# Fitting a helical minibinder to a YceI family protein

A lone phenylalanine sits on a strand of the target site, among small polar and aliphatic side chains and near loops rich in charge. The target is a YceI family protein from Halomonadaceae, and its partner is a 70-residue minibinder with two helices. Every structure and binding effect described here is inferred by computation, and none has been observed in an experiment.

Target sequence: MRHWGAILLGTILAAGLWSSPAAAERLEGELDGAEREWFILREDGDASATFTDMGGGDFHIDIVGFVDPDGRKSRDSLSISVALKDGEVAHYDILNLIGTSAMPPVYTSEGADVRLTLESFAVDGGIARVVGRVQGTLALQEALGEEPNLEEGVDVAVEFDIAASRIEY

Starting binder: DDDDDEEFEEFRSFFPLIKPIFRLLFLLVSYALSSSDDDDDDKEELIKLYREMSKYYNVMQRIYRFMARR

Predicted structure:
């Protein structure tokens, strides 16, 4: 008779503490005075959060968060793009969709008072953990080619801790 | 529950039409940049427009990829 259970739950727990990145994914905060949560969509090895190795230690990160976890709704999506040069943020763009496309009217970081802080960018093969914050006021761009209007903008305070998938190019 | 289905179908219908328009605009901007001097304010506005369109198109492409495959 075997009384010594072969259950290794402790070992799985110890290995799982560092190997469970899917449980920590967040893209959430406040937008226009209301709490909001966005979801990173994944389908057949494709992801709405990606990064590209630009060479020379440079990277580009693209994050699109959807309010609908099933991806049936594009309205209210949040787009965060970051260009890294020598490990530092060289450029960023933030868009918050008002309509069903990214065309104006849209809330934009262009001409706005918004700061992106990248707290971590850690690459491990085909995945990178991307941690940061966006805080300030996005400006309203009413139409293509028009100057964004900060006085009609929206306040944003969003935190992200997400997994980005490597893409080529 | 499903008011957004009509908005999704509008997006799915319009995005393929935007792609050729953006390609035409890109060609026009590239042609203008290769054929004129840098001392024209119209050239600077055209470059700004191209950058805006490129940014918006890239975001739309990423959204379309996930919504079109439902």
């Amino acid at each position: 008779m075997r009384h010594w259970g072969a259950i290794l739950l402790g070992t799985i727990l110890a290995a799982g503490l560092w190997s469970s990145p899917a449980a920590a994914e967040r893209l959430e905060g406040e937008l226009d005075g209301a709490e909001r949560e966005w979801f990173i969509l994944r389908e057949d090895g494709d992801a709405s959060a990606t990064f590209t190795d630009m060479g020379g230690g440079d990277f580009h990160i693209d994050i699109v968060g959807f309010v609908d976890p099933d991806g049936r709704k594009s309205r209210d999506s949040l787009s965060i793009s970051v260009a890294l040069k020598d490990g530092e943020v060289a450029h960023y763009d933030i868009l918050n969709l008002i309509g069903t496309s990214a065309m104006p009217p849209v809330y934009t970081s262009e001409g706005a008072d918004v700061r992106l802080t990248l707290e971590s960018f850690a690459v491990d093969g085909g995945i990178a953990r991307v941690v940061g914050r966006v805080q300030g006021t996005l400006a309203l761009q009413e139409a293509l080619g028009e100057e964004p209007n900060l006085e009609e903008g929206v306040d944003v305070a969003v935190e992200f801790d997400i997994a980005a998938s490597r893409i080529e190019y | 529950d499903d008011d957004d289905d009509e908005e999704f179908e509008e997006f799915r219908s319009f995005f393929p039409l935007i792609k050729p328009i953006f390609r035409l605009l890109f060609l026009l901007v590239s042609y203008a940049l290769s054929s004129s001097d840098d001392d024209d304010d119209d050239k600077e506005e055209l470059i700004k427009l191209y950058r805006e369109m490129s940014k918006y198109y890239n975001v739309m492409q990423r959204i379309y990829r996930f919504m079109a495959r439902r």

Binder helix 2 lies across the target's strands and adjoining loops, while helix 1 meets a basic loop carrying target Arg72, Lys73 and Arg75. Substitutions are always in the binder, and each mutant is made from and compared with the current lead, initially the starting design.

## Helix 2 and its flanks

The first mutant combines E7Q, L49Y, E52F and V59N. Binder Glu7 pairs with target Arg75, Leu49 rests on target Leu144, Glu52 hydrogen-bonds to target Gln141, and Val59 sits against target Ser79, Leu95 and Ala102. The calculation strongly disfavors the set and finds no reliable binding pose. Losing a salt bridge while putting a polar amide in a largely nonpolar spot may contribute, but no substitution can be singled out.

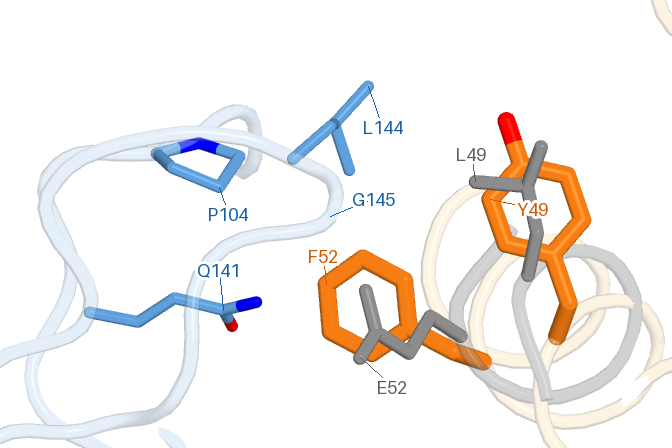
E52F and L49Y near target Pro104, Gln141 and Leu144, with old side chains gray, new ones orange and target residues blue. Each close-up shows one of several predicted models, with close polar atoms joined by dashes; the text goes by what most predictions agree on, which may be fewer bonds.

Next come D2Y, F8Y, F11Q and R65M. Binder Asp2 and Phe11 have no steady partner, Phe8 grazes target Arg72, and Arg65 forms a salt bridge with target Asp46. The calculation is indifferent, so the lead stays. Tyr8 now leans on target Arg72 and Gln11 hydrogen-bonds to target Ser74, while Met65 loses contact. The gains and losses may cancel.

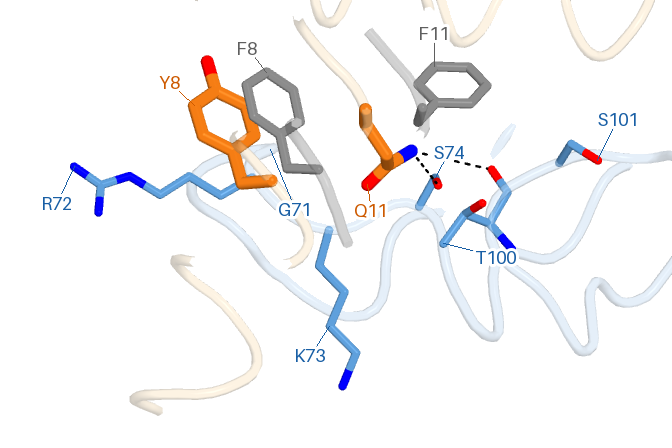
F11Q and F8Y beside target Arg72, Ser74 and Thr100.

K48E and R62Y change two basic residues of the binder: Lys48 pairs with target Glu147, and Arg62 pairs with target Asp62 while hydrogen-bonding to target Thr50. This mutant is disfavored. Tyr62 keeps the hydrogen bond, but both salt bridges disappear and the pose shifts. Removing two positive charges that face acids is a plausible cause.

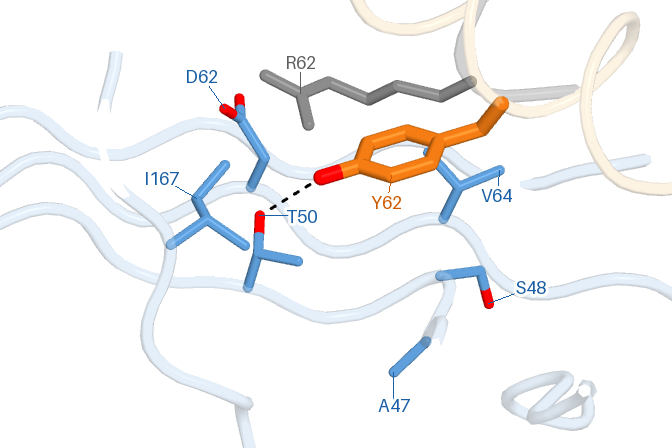
R62Y among target Ser48, Thr50, Asp62 and Val64.

F11S and R69H alter binder Phe11, which has no lasting contact, and Arg69, which only brushes target Glu43. The result is about level with the current lead, and neither is kept. Ser11 skims target Ser74 and Thr100, and His69 settles against Glu43, contacts that are probably too peripheral to matter much.

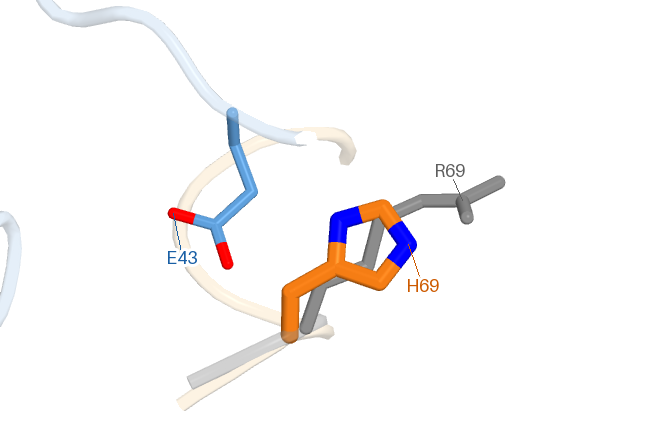
R69H next to target Glu43.

V59A and R69V shorten binder Val59, seated on target Ser79, Leu95 and Ala102, and Arg69, at the fringe of target Glu43. The calculation disfavors the pair. Val69 reaches Glu43, but Ala59 hardly meets its neighbors, and binder Lys55 loses its salt bridge to target Asp93. Alanine likely leaves a gap that valine's branched side chain fills.

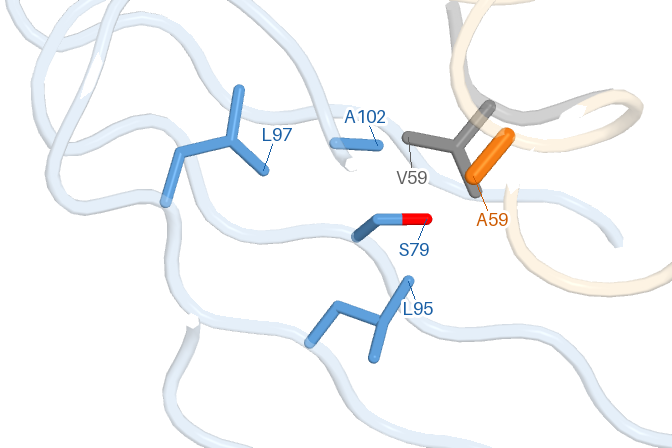
V59A facing target Ser79, Leu95, Leu97 and Ala102.

E52R, Y56M, F66I and R69K run along helix 2. Binder Glu52 and Tyr56 both hydrogen-bond to target Gln141, and Tyr56 also lies on target Leu95, Met103, Pro104 and Leu144. Binder Phe66 covers target Leu41 and Asp46 through Ser48, while Arg69 grazes target Glu43. The mutant is favored by the calculation and becomes the current lead, carrying all four substitutions forward.

Arg52 now forms salt bridges with target Glu110 and Glu147, and Lys69 forms one with target Asp46. Flexible Met56 fits against the target's Ala102 to Pro104 loop and Leu144, and Ile66 reaches the site's phenylalanine, target Phe66. Better charge matching and nonpolar fit could both contribute, and their shares cannot be separated.

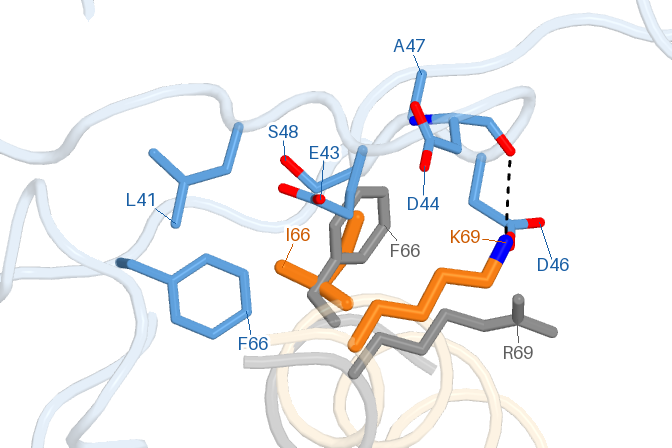
F66I and R69K with target Leu41, Glu43, Asp44, Asp46 and Phe66.

## The basic loop and the nonpolar center

The next mutant carries D1N, D5L, E7R and R52A. Binder Asp1 is free, Asp5 and Glu7 pair with target Arg72 and Arg75 respectively, and Arg52 bridges target Glu110 and Glu147. It is disfavored relative to the new lead. Those salt bridges all vanish, Ala52 only skims target Leu144, and Arg7 brings a positive charge close to target Arg75. Poorer electrostatic matching is the likely explanation.

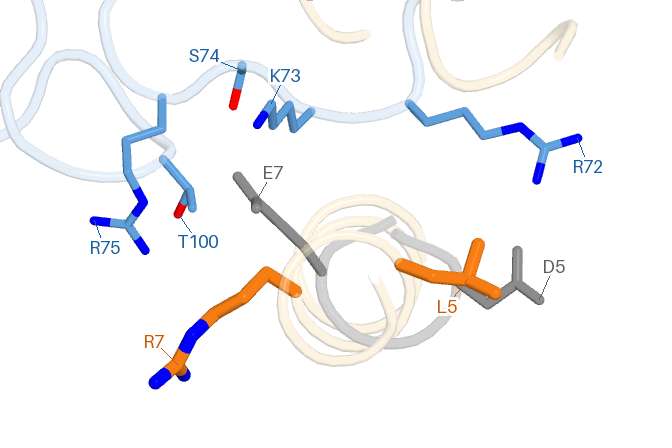
E7R and D5L alongside target Arg72, Lys73, Arg75 and Thr100.

D4H, E7Y, V59Y and I63L involve both helices. Binder Asp4 and Glu7 pair with target Lys73 and Arg75, Val59 touches target Ser79 and Ala102, and Ile63 meets target Val64, Phe66 and Ser74. The calculation disfavors this combination by a wide margin. Tyr59 gains partners, including target Ser77, Leu95 and Leu97, but Leu63 loses Val64 and helix 1 loses its salt bridges to the basic loop. The extra contacts of a bulky ring apparently cannot make up for what is given up.

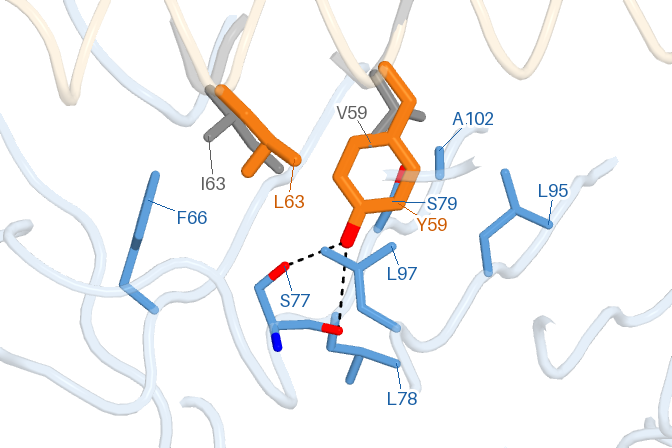
V59Y and I63L over target Phe66, Ser77, Ser79, Leu95 and Leu97.

D1E, D4Q, F8L and F11M cluster near the binder's N-terminus. Asp1 touches nothing steadily, Asp4 pairs with target Lys73, Phe8 lies on target Arg72, and Phe11 brushes target Ser74 and Thr100. The mutant is neither favored nor disfavored, and the lead stands. Gln4 and Leu8 keep only glancing contacts, while Glu1 and Met11 change little. The salt bridge at position 4 therefore seems dispensable.

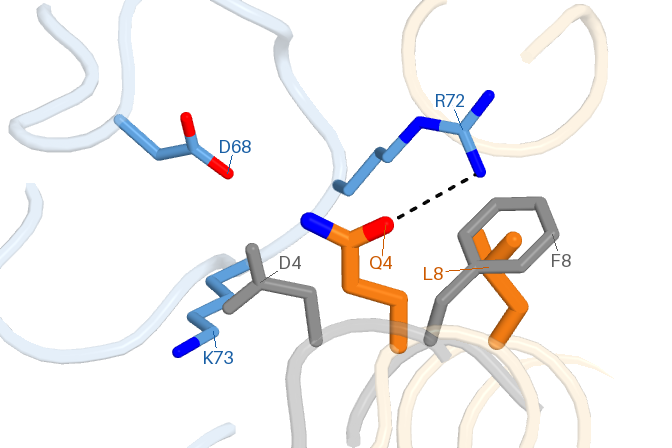
D4Q and F8L near target Asp68, Arg72 and Lys73.

K48Y and M56K replace binder Lys48, the partner of target Glu147, and Met56, which nestles among target Ala102, Met103, Pro104 and Leu144. Together they are disfavored. Tyr48 hydrogen-bonds to target Glu110 and Lys56 to target Gln141, but position 56 lets go of Met103 and Leu144. A charged amine probably suits this greasy patch less well than methionine does, although the lost salt bridge at position 48 may also count.

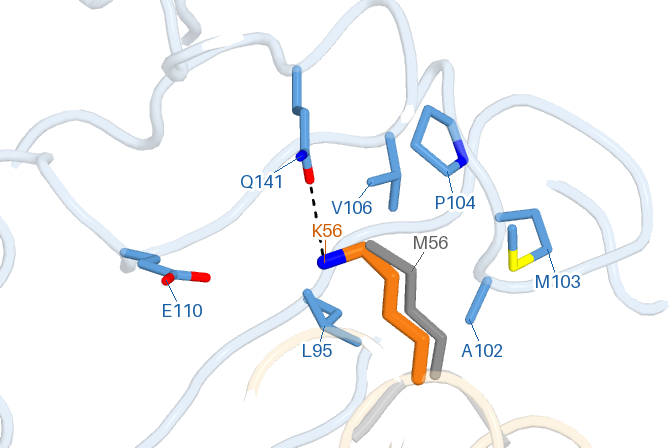
M56K amid target Ala102, Met103, Pro104 and Gln141.

## The charged rim and the strand surface

In F22M with R70K, the outgoing Phe22 touches target Met103, and Arg70, at the binder's C-terminus, pairs with target Glu43 and hydrogen-bonds to nearby backbone. The calculation sees essentially no difference, leaving the lead in place. Met22 makes no steady contact, while Lys70 preserves the salt bridge and a bond to the backbone of target Asp70. Either basic residue appears to serve here, and the Phe22 contact looks minor.

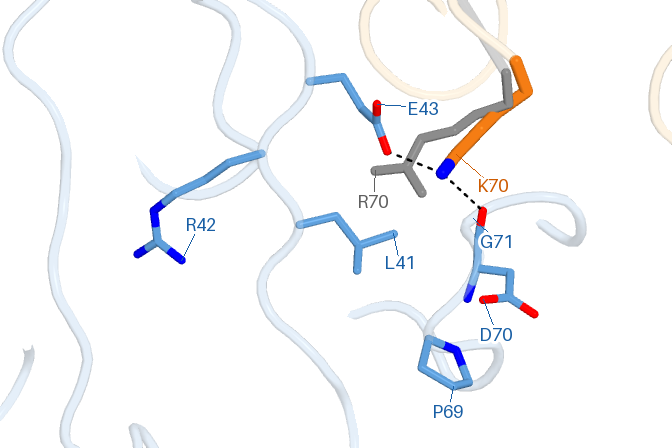
R70K beside target Arg42, Glu43, Asp70 and Gly71.

D4E and R62H alter two salt bridges, binder Asp4 to target Lys73 and binder Arg62 to target Asp62. The mutant comes out about even and is not adopted. Glu4 pairs with target Arg72 instead. His62 gives up the salt bridge but still hydrogen-bonds to target Thr50 and touches target Asp62 and Val64. Binder Asn58 picks up a hydrogen bond to Asp62, which may compensate.

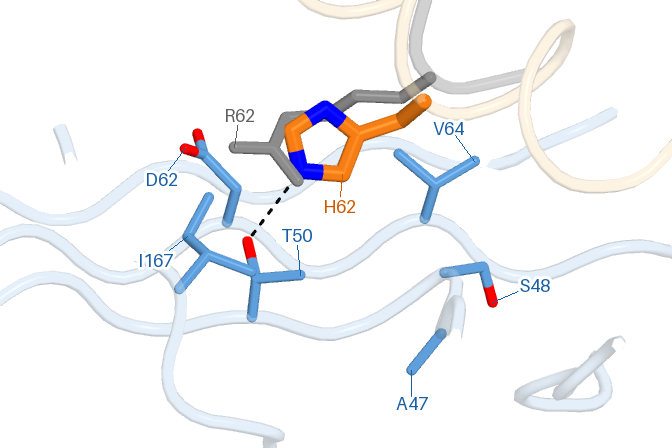
R62H facing target Thr50, Asp62 and Val64.

Another mutant joins D5V, R52Y, I63R and R70M. Binder Asp5 pairs with target Arg72, Arg52 with target Glu110 and Glu147, and Arg70 with target Glu43, while Ile63 rests on target Val64, Phe66 and Ser74. It is heavily disfavored, with no dependable pose from which to read contacts. One reasonable inference is that stripping out salt bridges while pushing a charge against target Phe66 is too disruptive.

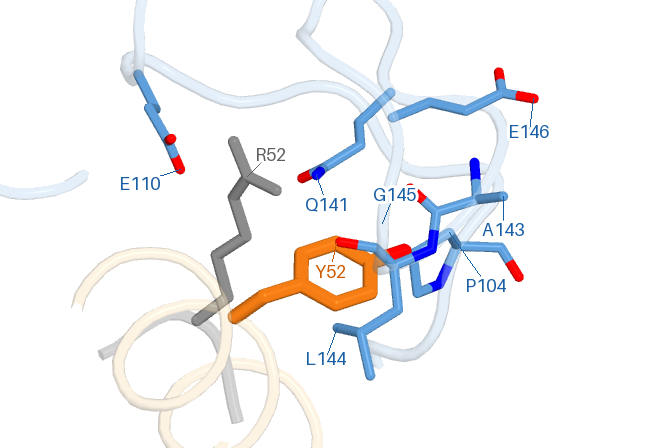
R52Y, laid onto the earlier design's pose, near target Glu110, Gln141 and Leu144.

F11T and K55L change binder Phe11, in faint contact with target Ser74 and Thr100, and Lys55, which forms salt bridges with target Asp93 and Glu110. The calculation favors the pair, and both pass into the current lead. Thr11 sits against target Thr100, and Leu55 against target Asp93 and Leu95. Binder Phe14 also gains contact with target Ser101 and Met103, and Arg52 hydrogen-bonds to target Gln141.

The gain comes despite lost salt bridges at binder positions 48 and 55. Exposed ion pairs compete with water, so closer packing may be worth more here, though neither substitution is tested alone.

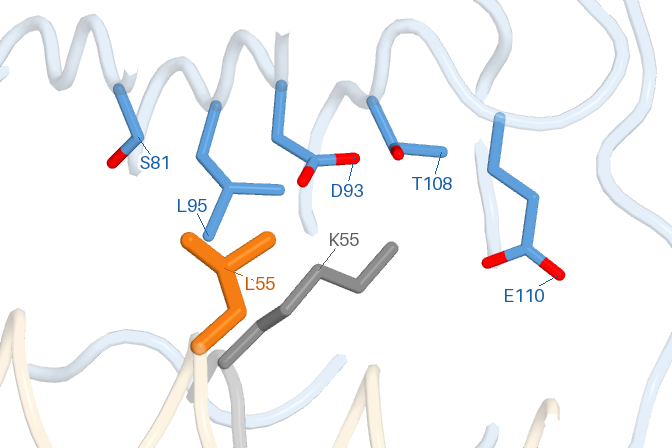
K55L with target Asp93, Leu95 and Glu110.

## Around target Leu95 and Phe66

R52Y, L55M, R62D and I63F all lie on the contact face of helix 2. Binder Arg52 engages target Glu110 and Gln141, Leu55 touches target Asp93 and Leu95, Arg62 pairs with target Asp62, and Ile63 meets target Phe66 and Ser74. The calculation sharply disfavors the mutant and cannot place it with confidence. An aspartate facing target Asp62 would be expected to repel, and a ring at position 63 may crowd target Phe66.

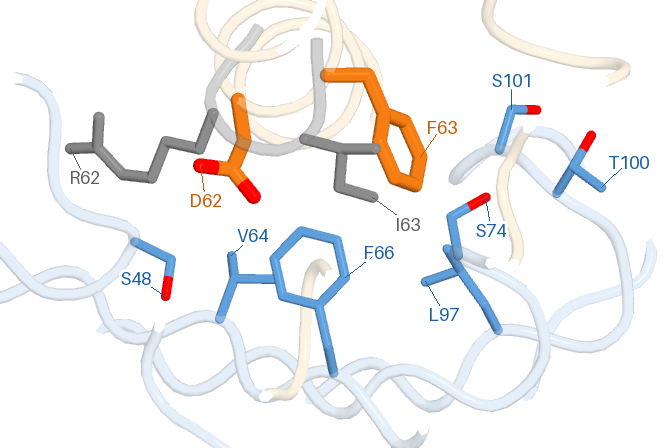
R62D and I63F, superimposed on the earlier design's pose, near target Val64, Phe66 and Ser74.

With D5E, E7S, L49F and L55F, the binder exchanges two acids paired with target Arg72 and Arg75, a leucine on target Leu144, and another on target Asp93 and Leu95. This set is strongly disfavored. Phe55 spreads onto target Ser81 and Ile94, and Ser7 hydrogen-bonds to target Ser74, but Glu5 and Phe49 have no steady partners. Losing both arginine pairings and the Leu144 contact probably outweighs the additions.

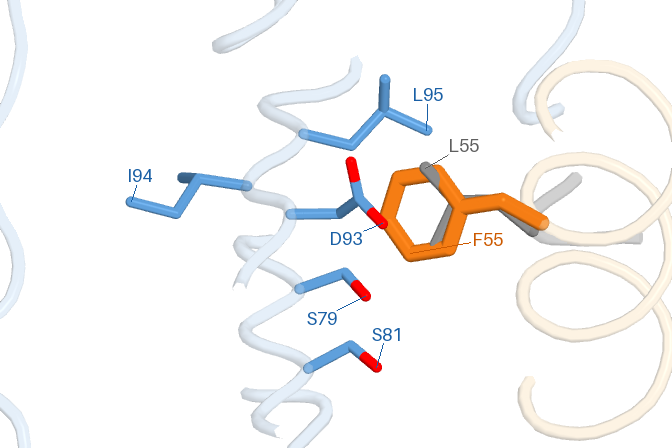
L55F over target Ser81, Asp93, Ile94 and Leu95.

F8D, M56L, I66W and M67E replace four nonpolar binder residues. Phe8 lies on target Arg72, Met56 on target Ala102, Met103 and Leu144, and both Ile66 and Met67 touch target Phe66 and neighboring loops. Compared with the current lead, the mutant is greatly disfavored. Trp66 touches more of the acidic loop, but Asp8 disengages, Leu56 loses Met103 and Leu144, and Glu67 trades its packing for a hydrogen bond to target Ser74. Salt bridges from binder Asp5 and Glu7 also break, suggesting that the disturbance extends across the interface.

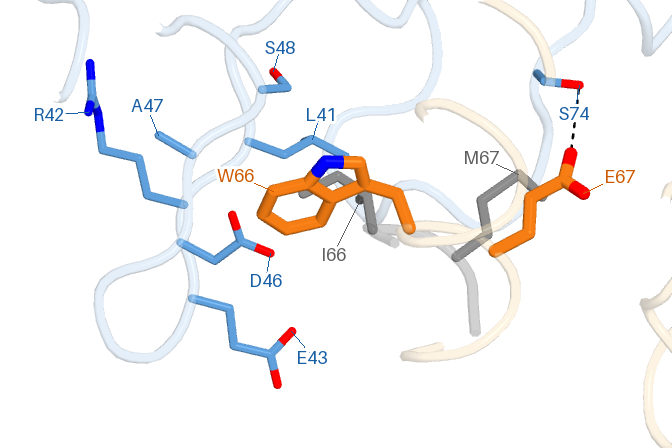
I66W and M67E among target Leu41, Glu43, Asp46 and Ser74.

## The whole interface

The best design overall carries F11T, E52R, K55L, Y56M, F66I and R69K. The calculation favors it strongly over the start and models its interface with confidence.

Final binder: DDDDDEEFEETRSFFPLIKPIFRLLFLLVSYALSSSDDDDDDKEELIKLYRRMSLMYNVMQRIYRIMAKR

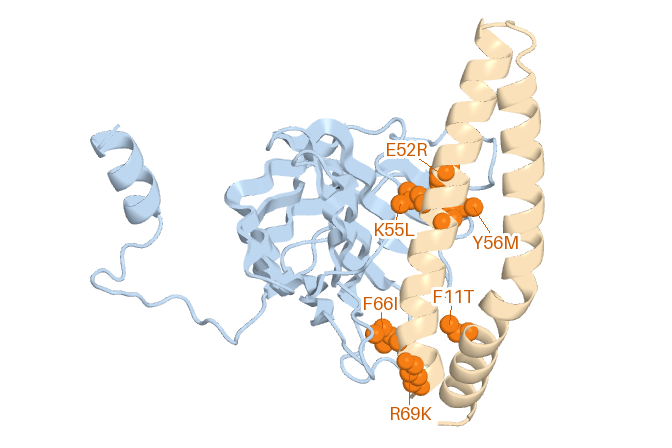
The final complex, with the target pale blue, the binder pale orange and side chains that differ from the start shown as orange spheres.

Because substitutions come in groups, preferences at single positions remain inferences. The predictions favor a face of medium-sized nonpolar side chains on binder helix 2: Leu55 on target Leu95, Met56 and Met60 on the target's Met103 loop, Val59 by target Ser79 and Ala102, and Ile63, Ile66 and Met67 around target Phe66. Binder Leu49 and Thr11 extend the packing to target Leu144 and Thr100.

Around that face, the predictions favor complementary charges. Binder Asp5 and Glu7 meet target Arg72 and Arg75, while basic residues at binder positions 52, 69 and 70 meet target Glu110, Asp46 and Glu43. Position 62 accepts arginine or histidine beside target Thr50 and Asp62, and positions 1, 2 and 22 appear tolerant.

The changes to avoid are those seen in disfavored mutants: a charge at position 56, 63 or 67, a much smaller, larger or more polar residue at 59, an acid at 62, and loss of the acid at 7 or the arginine at 52. Added aromatic bulk also deserves caution, since a ring can touch more of this target while the design's predicted binding gets worse.